Student: The target is imidazole glycerol phosphate synthase subunit HisH, from Pseudomonadota: MNIAIIDYGSGNIRSAFKALERARNDLNIIGSVQVVDKPKDVDQATHIILPGVGAFGDCIRALNNLEGMRDALDKAVIREGKPFLGICVGMQLLSKLGIEFGEHSGLGWLNSKVIPIEPTHPDMKIPHMGWNDITISKTHPIFEGISNGDHVYFVHSYHMSCKNKQDIIATVNYGFPVIAAVGKENIVGVQFHPEKSQAKGLKCLQNFIKWRP

The starting minibinder is: DPFADMSEPLRANFERLKERFPGQGDEIDRMAQLFNRFFFGDDDETDEEKDEAEEEFLDNPLTRHLAF

The predicted pose of the binder on its target:
């Protein structure tokens, strides 16, 4: 097993690496976790993780600046069906479009867009930040051993809006149902940070690396 | 470097905030330092110290203008 964490200059790479090494060791899986920034390393991977924190436009530009990486990801994920996990902005980048002072094209793997969280109450803080409980609306391997009401860590000011409701796996209540997880075939994304969500986040990562879509 | 763990996309977010709110540079640098502490903080910081940084960050009225 060769787990590749894409380093395009975004995300908590250190925490993601430590969490995935812990998940691999807890499962007694032989292999490696590697932080990578080149297409050939994606070609050699069995599992792909795209982390991210920051603005959609900045993150997609940073990803596009890795020469050949978009093509390697399309090949590995869309053509070859390798399991892919997007974390926070990495989930958002699955969308066709991010709306942030204009429009930014994403990976376009999901029929979705990323838009600002609009406060529904005057006391509601933006960003949505801290521990909050999730509601799992669709059975998915990533949530095996995780129940409705389990808490995970969020930090975001934008959210995904899916045209295809079948892609929605979980939501979090923050004034309205905010998408917490999405999935389609070999692709899964989470809005929360499993690398910062302690035992339940570690369980999600274990479920991902066991996943053979 | 107080921004050693902060990615370029996140750093750009704070720099744009400084452009939108000239004269608030020191406040925005404090916001970035707090974010780094609670989100990227190392093992030397306690959970309580990270929680305090998180609360101060959220209490800043400029925080709602960050995009992420």
């Amino acid at each position: 097993m060769n787990i590749a964490i894409i380093d395009y200059g975004s995300g908590n790479i250190r925490s993601a690496f430590k969490a995935l090494e812990r998940a691999r060791n807890d499962l007694n899986i032989i292999g490696s976790v590697q932080v990578v920034d080149k297409p050939k390393d994606v070609d050699q991977a069995t599992h792909i993780i795209l982390p991210g924190v920051g603005a959609f436009g900045d993150c997609i530009r940073a990803l596009n600046n890795l020469e050949g990486m978009r093509d390697a990801l399309d090949k590995a994920v869309i053509r070859e069906g390798k399991p892919f996990l997007g974390i926070c902005v990495g989930m958002q980048l699955l969308s066709k479009l991010g709306i942030e002072f204009g429009e930014h094209s994403g990976l376009g793997w999901l029929n979705s867009k990323v838009i600002p969280i609009e406060p529904t109450h005057p006391d509601m803080k933006i960003p949505h930040m801290g521990w909050n409980d999730i509601t799992i609306s669709k059975t998915h391997p990533i949530f095996e051993g995780i129940s409705n009401g389990d808490h995970v860590y969020f930090v975001h000011s934008y959210h995904m809006s899916c045209k295809n409701k079948q892609d929605i796996i979980a939501t979090v209540n923050y004034g309205f149902p905010v998408i917490a997880a999405v999935g389609k075939e070999n692709i899964v994304g989470v809005q929360f940070h499993p690398e910062k969500s302690q035992a339940k986040g570690l369980k999600c990562l274990q479920n991902f690396i066991k996943w053979r879509p | 470097d107080p921004f050693a763990d902060m990615s370029e996309p996140l750093r750009a977010n704070f720099e744009r905030l400084k452009e939108r709110f000239p004269g608030q540079g020191d406040e925005i640098d404090r916001m970035a330092q707090l974010f780094n502490r609670f989100f990227f903080g190392d093992d030397d910081e306690t959970d309580e110290e990270k929680d305090e940084a998180e609360e101060e960050f959220l209490d800043n009225p400029l925080t709602r203008h960050l995009a992420f």

Tutor: All structures and binding effects discussed here are predicted, not measured.

Student: What happens with the binder replacements Pro9 to Tyr, Phe38 to Trp and Leu58 to Glu?

Tutor: Predicted binding is weaker, so the starting design remains the parent, our best so far. In the first helix, Tyr9 keeps the target's Asp58 and reaches Ala62, but gives up Gly9, Ser10 and Cys59. Trp38, in the second helix, adds target contacts at Val155 and Tyr153, while Glu58, in the third, loses Pro127. The losses may outweigh the gains, but no single replacement can be blamed.

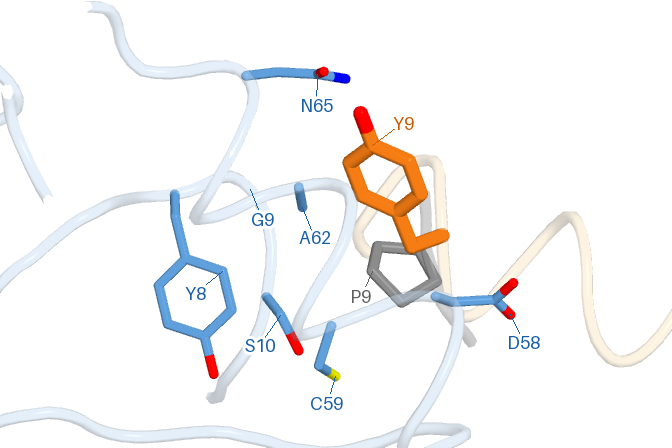
Pro9 to Tyr near target Gly9, Ser10, Asp58 and Ala62, with the old side chain gray, the new one orange and the target blue. In every panel, a dashed line is a polar contact in that particular model; the text counts only contacts that most of the models share.

Student: How about Leu10 to Phe, Phe39 to Leu, Phe40 to Ile and Glu54 to Lys?

Tutor: The calculation disfavors this mutant. Phe10 fits more closely against target Val53 and Gly54, but Leu39 loses the ring's contacts with Asn12, Val155 and His193. In the loop just after it, Ile40 finds no lasting partner. Lys54 stays on the target's Met129 but loses the hydrogen bond to Tyr153. Any of these losses could contribute.

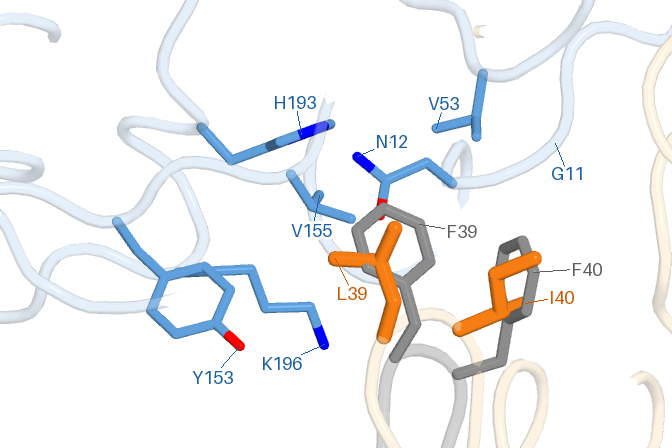
Phe39 to Leu and Phe40 to Ile near target Asn12, Val53, Val155 and His193.

Student: And Glu54 to Leu by itself?

Tutor: Predicted binding is again weaker. From the third helix, the binder's glutamate lies against target Met129 and hydrogen-bonds to Tyr153. Leucine keeps the methionine contact but has no polar group to offer the tyrosine's hydroxyl, which probably explains the cost. The binder's Leu58 also slips off target Pro127.

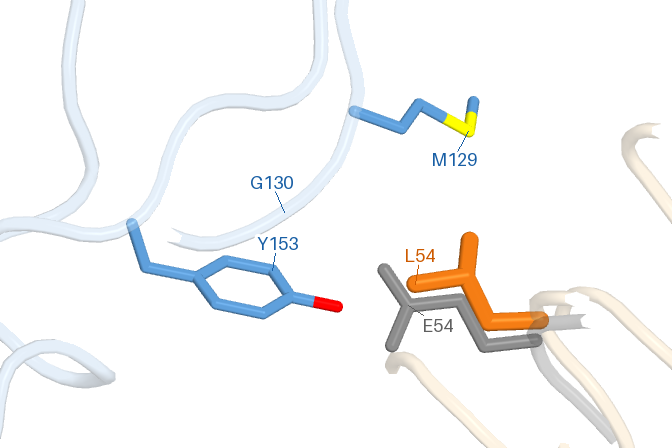
Glu54 to Leu beside target Met129 and Tyr153.

Student: What does Leu58 to Ile do?

Tutor: Predicted binding is essentially unchanged, and the parent stays. Both side chains rest against the target's Lys125, Pro127 and Met129. They are equally large and nonpolar, and this patch seems to accept either branching pattern.

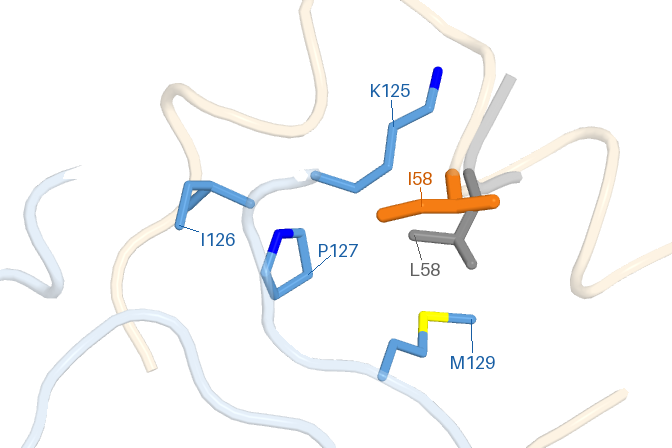
Leu58 to Ile beside target Lys125, Pro127 and Met129.

Student: What about Phe40 to Asp, Phe57 to Ile and Leu66 to Tyr?

Tutor: This mutant is strongly disfavored by the calculation. In the parent, Phe40 touches target Asn12, Phe57 covers Met129, and the backbone of Leu66, in the binder's tail, hydrogen-bonds to Ser157. Removing the rings could cost packing, but the mutant cannot be placed reliably on the target, so its contacts offer no explanation.

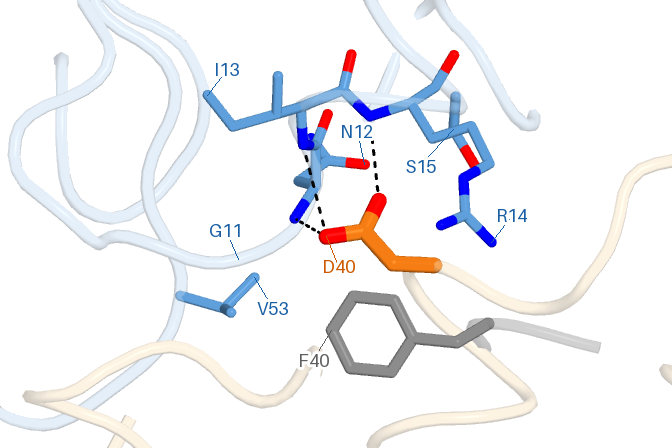
Phe40 to Asp near target Asn12 and Arg14.

Student: Suppose we combine Leu58 to Ile, Thr63 to Ala and Phe68 to Leu.

Tutor: Predicted binding is stronger, and this becomes the parent. Ile58 keeps the same partners. In the tail, Ala63 only grazes target Pro127, while Leu68 loses Gly54 and Val155 but keeps Pro127, His156 and the backbone bonds to Ser157 and Tyr158. The binder's Arg64 gains a backbone hydrogen bond with target Ile126, so smaller side chains may let the tail settle better. Ile58 was neutral alone, which points to the tail replacements or the combination.

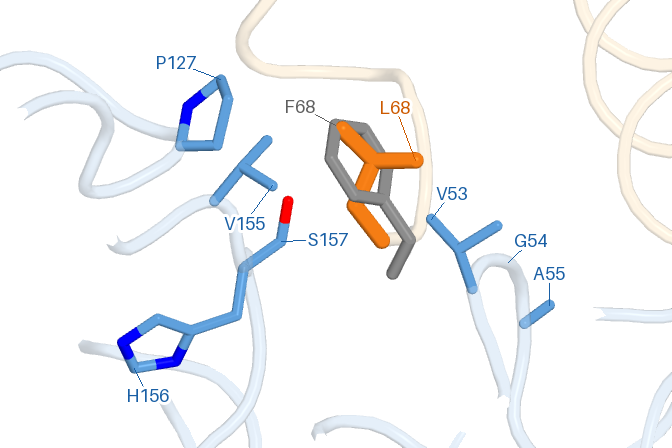
Phe68 to Leu near target Pro127, Val155, His156 and Ser157.

Student: From that parent, what about Phe38 to Trp, Glu54 to Tyr, Ile58 to Val and Asp59 to Gln?

Tutor: Binding is predicted to be much weaker. Trp38 touches more of the target but loses a backbone bond to Lys196. Along the third helix, Tyr54 loses target Tyr153, the shorter Val58 hardly reaches Lys125 and Met129, and neutral Gln59 gives up the salt bridge to Lys125. That helix's loosened hold is a plausible cause.

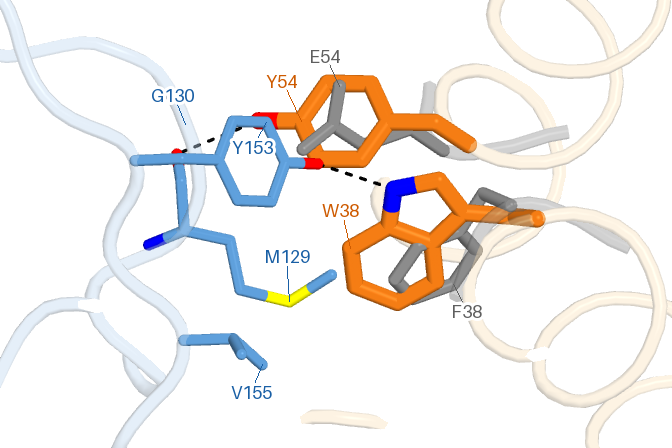
Phe38 to Trp and Glu54 to Tyr near target Met129, Tyr153 and Val155.

Student: What comes of Pro9 to Thr alone?

Tutor: The calculation favors it, so Thr9 is carried forward. Proline lies against target Gly9 and Asp58 but cannot donate a hydrogen bond. Threonine brings both a backbone NH and a hydroxyl: it bonds to Ser10 and the backbones of Gly9 and Val53, while nestling against Asp58 and Cys59. A small polar residue appears to suit this stretch of exposed target backbone.

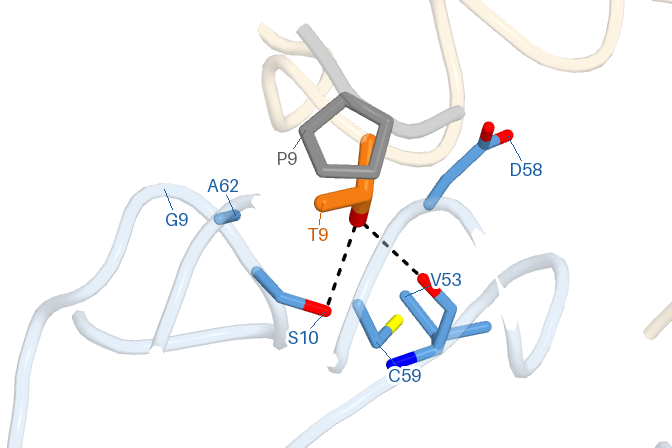
Pro9 to Thr among target Gly9, Ser10, Val53, Asp58 and Cys59.

Student: And Phe40 to Leu?

Tutor: It makes little difference to predicted binding, so Phe40 stays. Leucine rests on target Asn12 as the ring does, suggesting that this loop position need not be aromatic.

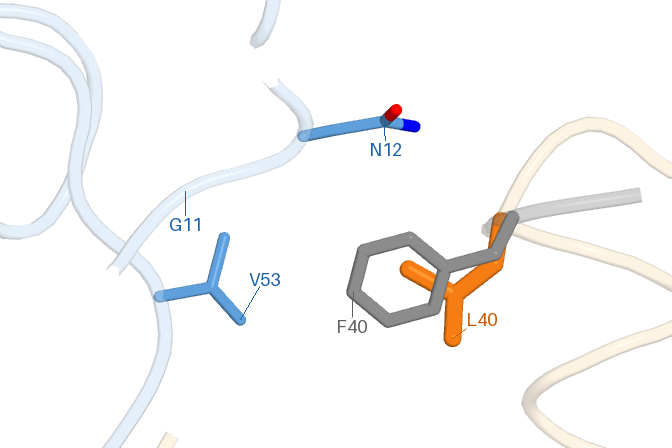
Phe40 to Leu beside target Asn12.

Student: How do Phe3 to Tyr, Asn13 to Val, Gly41 to Pro and Asp59 to Asn fare together?

Tutor: Predicted binding is stronger, and all four enter the parent. Tyr3, like the phenylalanine, makes no persistent contact. Val13, in the first helix, settles on target Gly54, which asparagine only brushed. Pro41 skims target Lys196 and might stiffen its own loop. Asn59 trades the salt bridge to Lys125 for a hydrogen bond, so a negative charge seems dispensable there. Which replacement supplies the gain is unresolved.

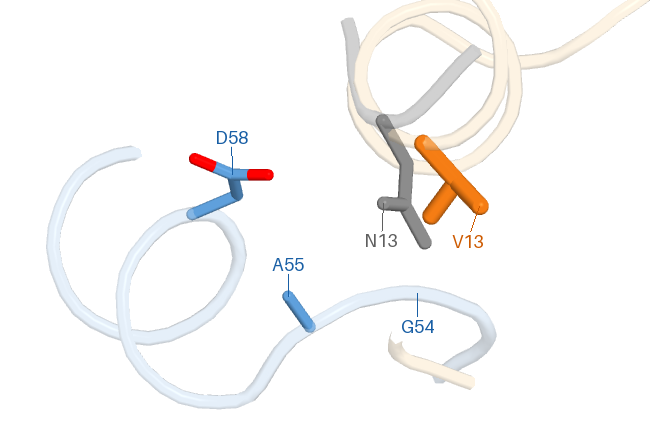
Asn13 to Val near target Gly54, Ala55 and Asp58.

Student: What about Phe38 to Tyr, Phe57 to Asp and Leu68 to Lys?

Tutor: The calculation strongly disfavors them, and the binder sits differently on the target. Both phenylalanines cover target Met129 in the parent. Tyr38 lies against Tyr153 and Lys196 instead, Asp57 leaves the methionine, and Lys68 loses the backbone bond to Ser157. A carboxylate is a poor partner for methionine, but the shifted pose makes individual effects hard to separate.

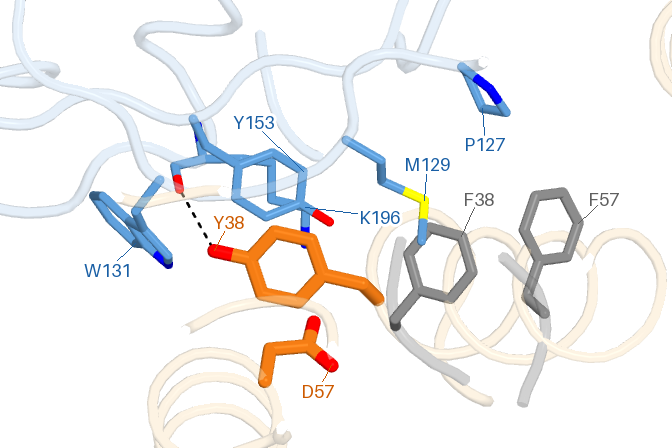
Phe38 to Tyr and Phe57 to Asp near target Met129, Tyr153 and Lys196.

Student: What does Leu17 to Ala do?

Tutor: Predicted binding stays about level, and the parent is kept. Neither side chain at this first-helix position has a stable contact with the target. The bond from binder Asn59 to target Lys125 disappears without evident cost.

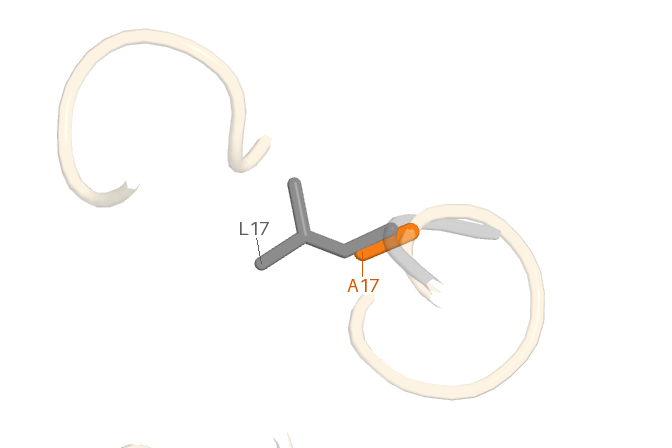
Leu17 to Ala, with no target residue close enough to draw.

Student: And Ala12 to Leu, Arg20 to Gln and Phe40 to Leu?

Tutor: The calculation shows no clear preference, so the parent stands. Leu12 reaches target Asp58 better than alanine does, though a hydrocarbon offers a charged residue little. Gln20, like the arginine, only brushes target Phe101, and Leu40 eases away from Asn12. These effects may be small or may cancel.

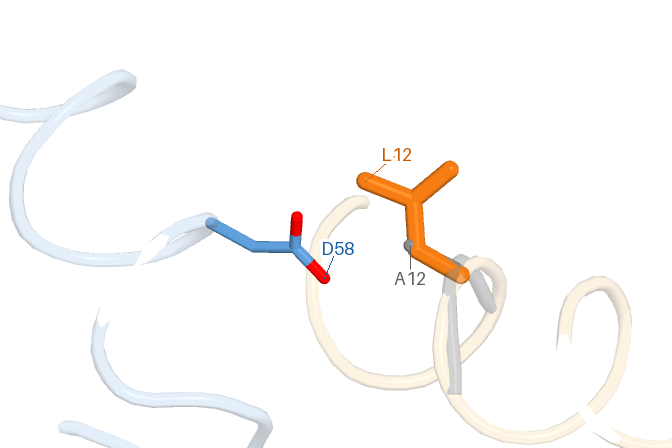
Ala12 to Leu beside target Asp58.

Student: What about Glu8 to Pro?

Tutor: Predicted binding hardly moves, and Glu8 is retained. At the start of the first helix, its backbone hydrogen-bonds with target Gly9. Proline lacks the backbone NH and lies against that glycine instead, apparently an even trade.

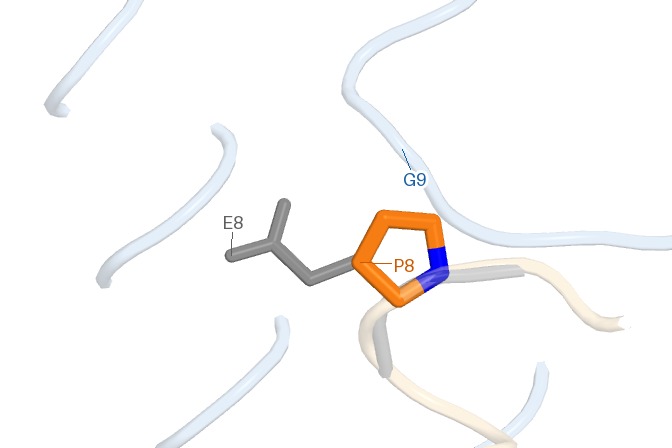
Glu8 to Pro beside target Gly9.

Student: And Phe39 to Gln?

Tutor: With glutamine, predicted binding is weaker. The ring, at the end of the second helix, fits among target Asn12, Val53, Val155, His193 and Lys196. Glutamine keeps only Lys196, including the backbone bond to it. Since leucine also lost much of this packing, the site seems to call for a broad nonpolar ring.

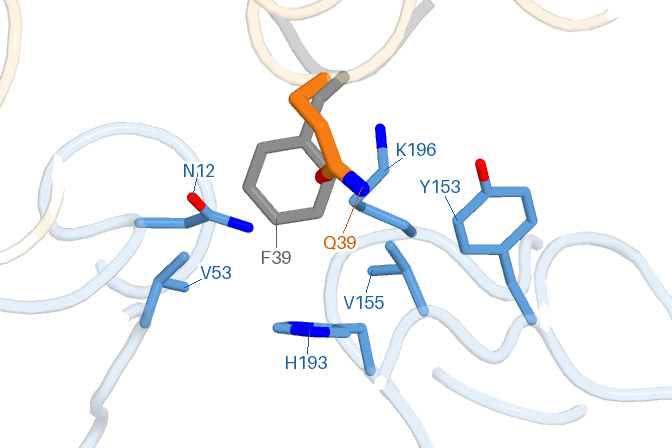
Phe39 to Gln among target Asn12, Val53, Val155, His193 and Lys196.

Student: How about Glu8 to Gly, Ala63 to Ser and Leu66 to Asp?

Tutor: Predicted binding is far weaker, and no trustworthy bound arrangement emerges. In the parent, Glu8 and Leu66 reach target Gly9 and Ser157 through their backbones, and Ala63 grazes Ile126 and Pro127. Glycine could loosen the helix, or the polar replacements could unsettle the tail, but the contacts cannot tell us.

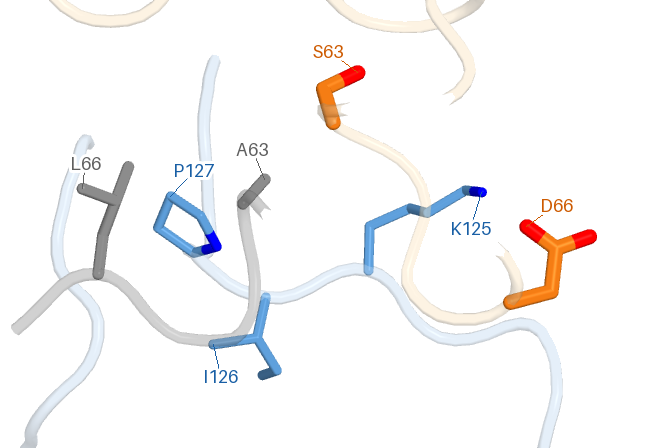
Ala63 to Ser and Leu66 to Asp, laid onto the parent's pose near target Lys125, Ile126 and Pro127.

Student: What about Glu8 to Lys, Ala12 to Leu, Arg16 to His and Leu68 to Tyr?

Tutor: This mutant is disfavored by the calculation. Lys8 keeps the backbone bond with target Gly9, and Leu12 touches Asp58. His16 no longer sets a positive charge near target Arg61, but reduces the salt bridge with Asp58 to a hydrogen bond. Tyr68 adds packing on target Val53, Gly54 and Val155, while the binder's Ala67 and Thr9 lose bonds to Ala55 and the Ser10 side chain, respectively. The added packing may not repay these polar losses.

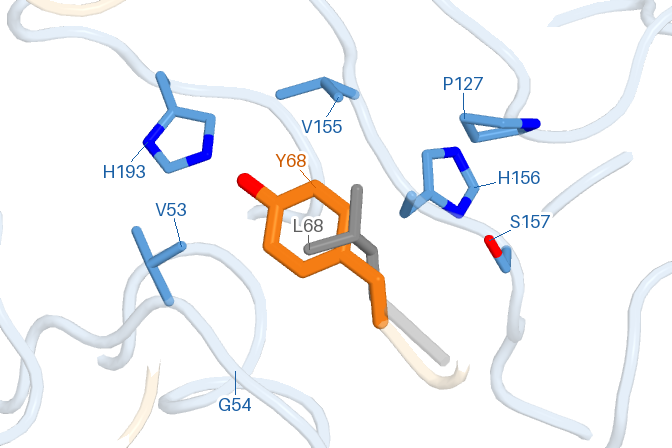
Leu68 to Tyr near target Val53, Gly54, Val155 and Ser157.

Student: Which design comes out best overall?

Tutor: The current parent, whose predicted binding is much stronger than the starting design's, with a confidently modelled interface. It carries Phe3 to Tyr, Pro9 to Thr, Asn13 to Val, Gly41 to Pro, Leu58 to Ile, Asp59 to Asn, Thr63 to Ala and Phe68 to Leu.

Its sequence is: DPYADMSETLRAVFERLKERFPGQGDEIDRMAQLFNRFFFPDDDETDEEKDEAEEEFINNPLARHLAL

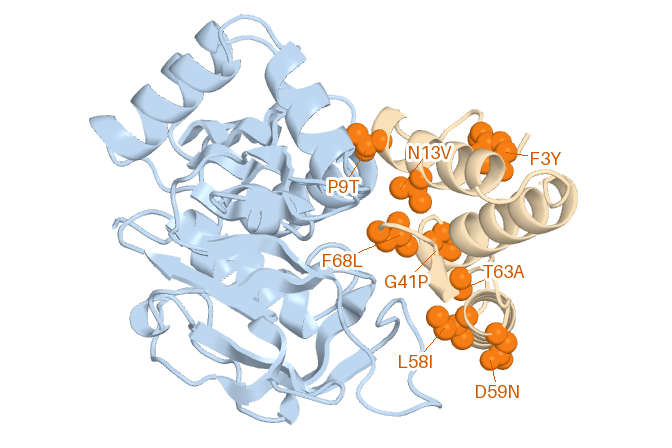
The final complex, with the target pale blue, the binder pale orange and side chains that differ from the start as orange spheres.

Student: What does this target want from a binder?

Tutor: The clearest evidence comes from single replacements. The predictions favor a small hydrogen-bonding threonine at binder position 9, against target Gly9, Ser10 and Val53; phenylalanine at 39, among target Val53, Val155 and His193; and glutamate at 54, bonded to target Tyr153. Leucine and isoleucine serve equally at binder position 58, as do phenylalanine and leucine at 40.

Less certainly, they favor Phe38 and Phe57 over target Met129, Val13 on target Gly54, Arg16 paired with target Asp58, and a tail with nonpolar Ala63, Leu66 and Leu68, whose backbone bonds to target Ala55, Ile126 and Ser157.

The predictions argue against giving up the ring at binder position 39 or the Tyr153 bond at 54. Replacing Phe57 or Leu66 also calls for caution, although those replacements appear only in combinations. Extra bulk that adds contacts is not enough to improve predicted binding when established interactions are lost.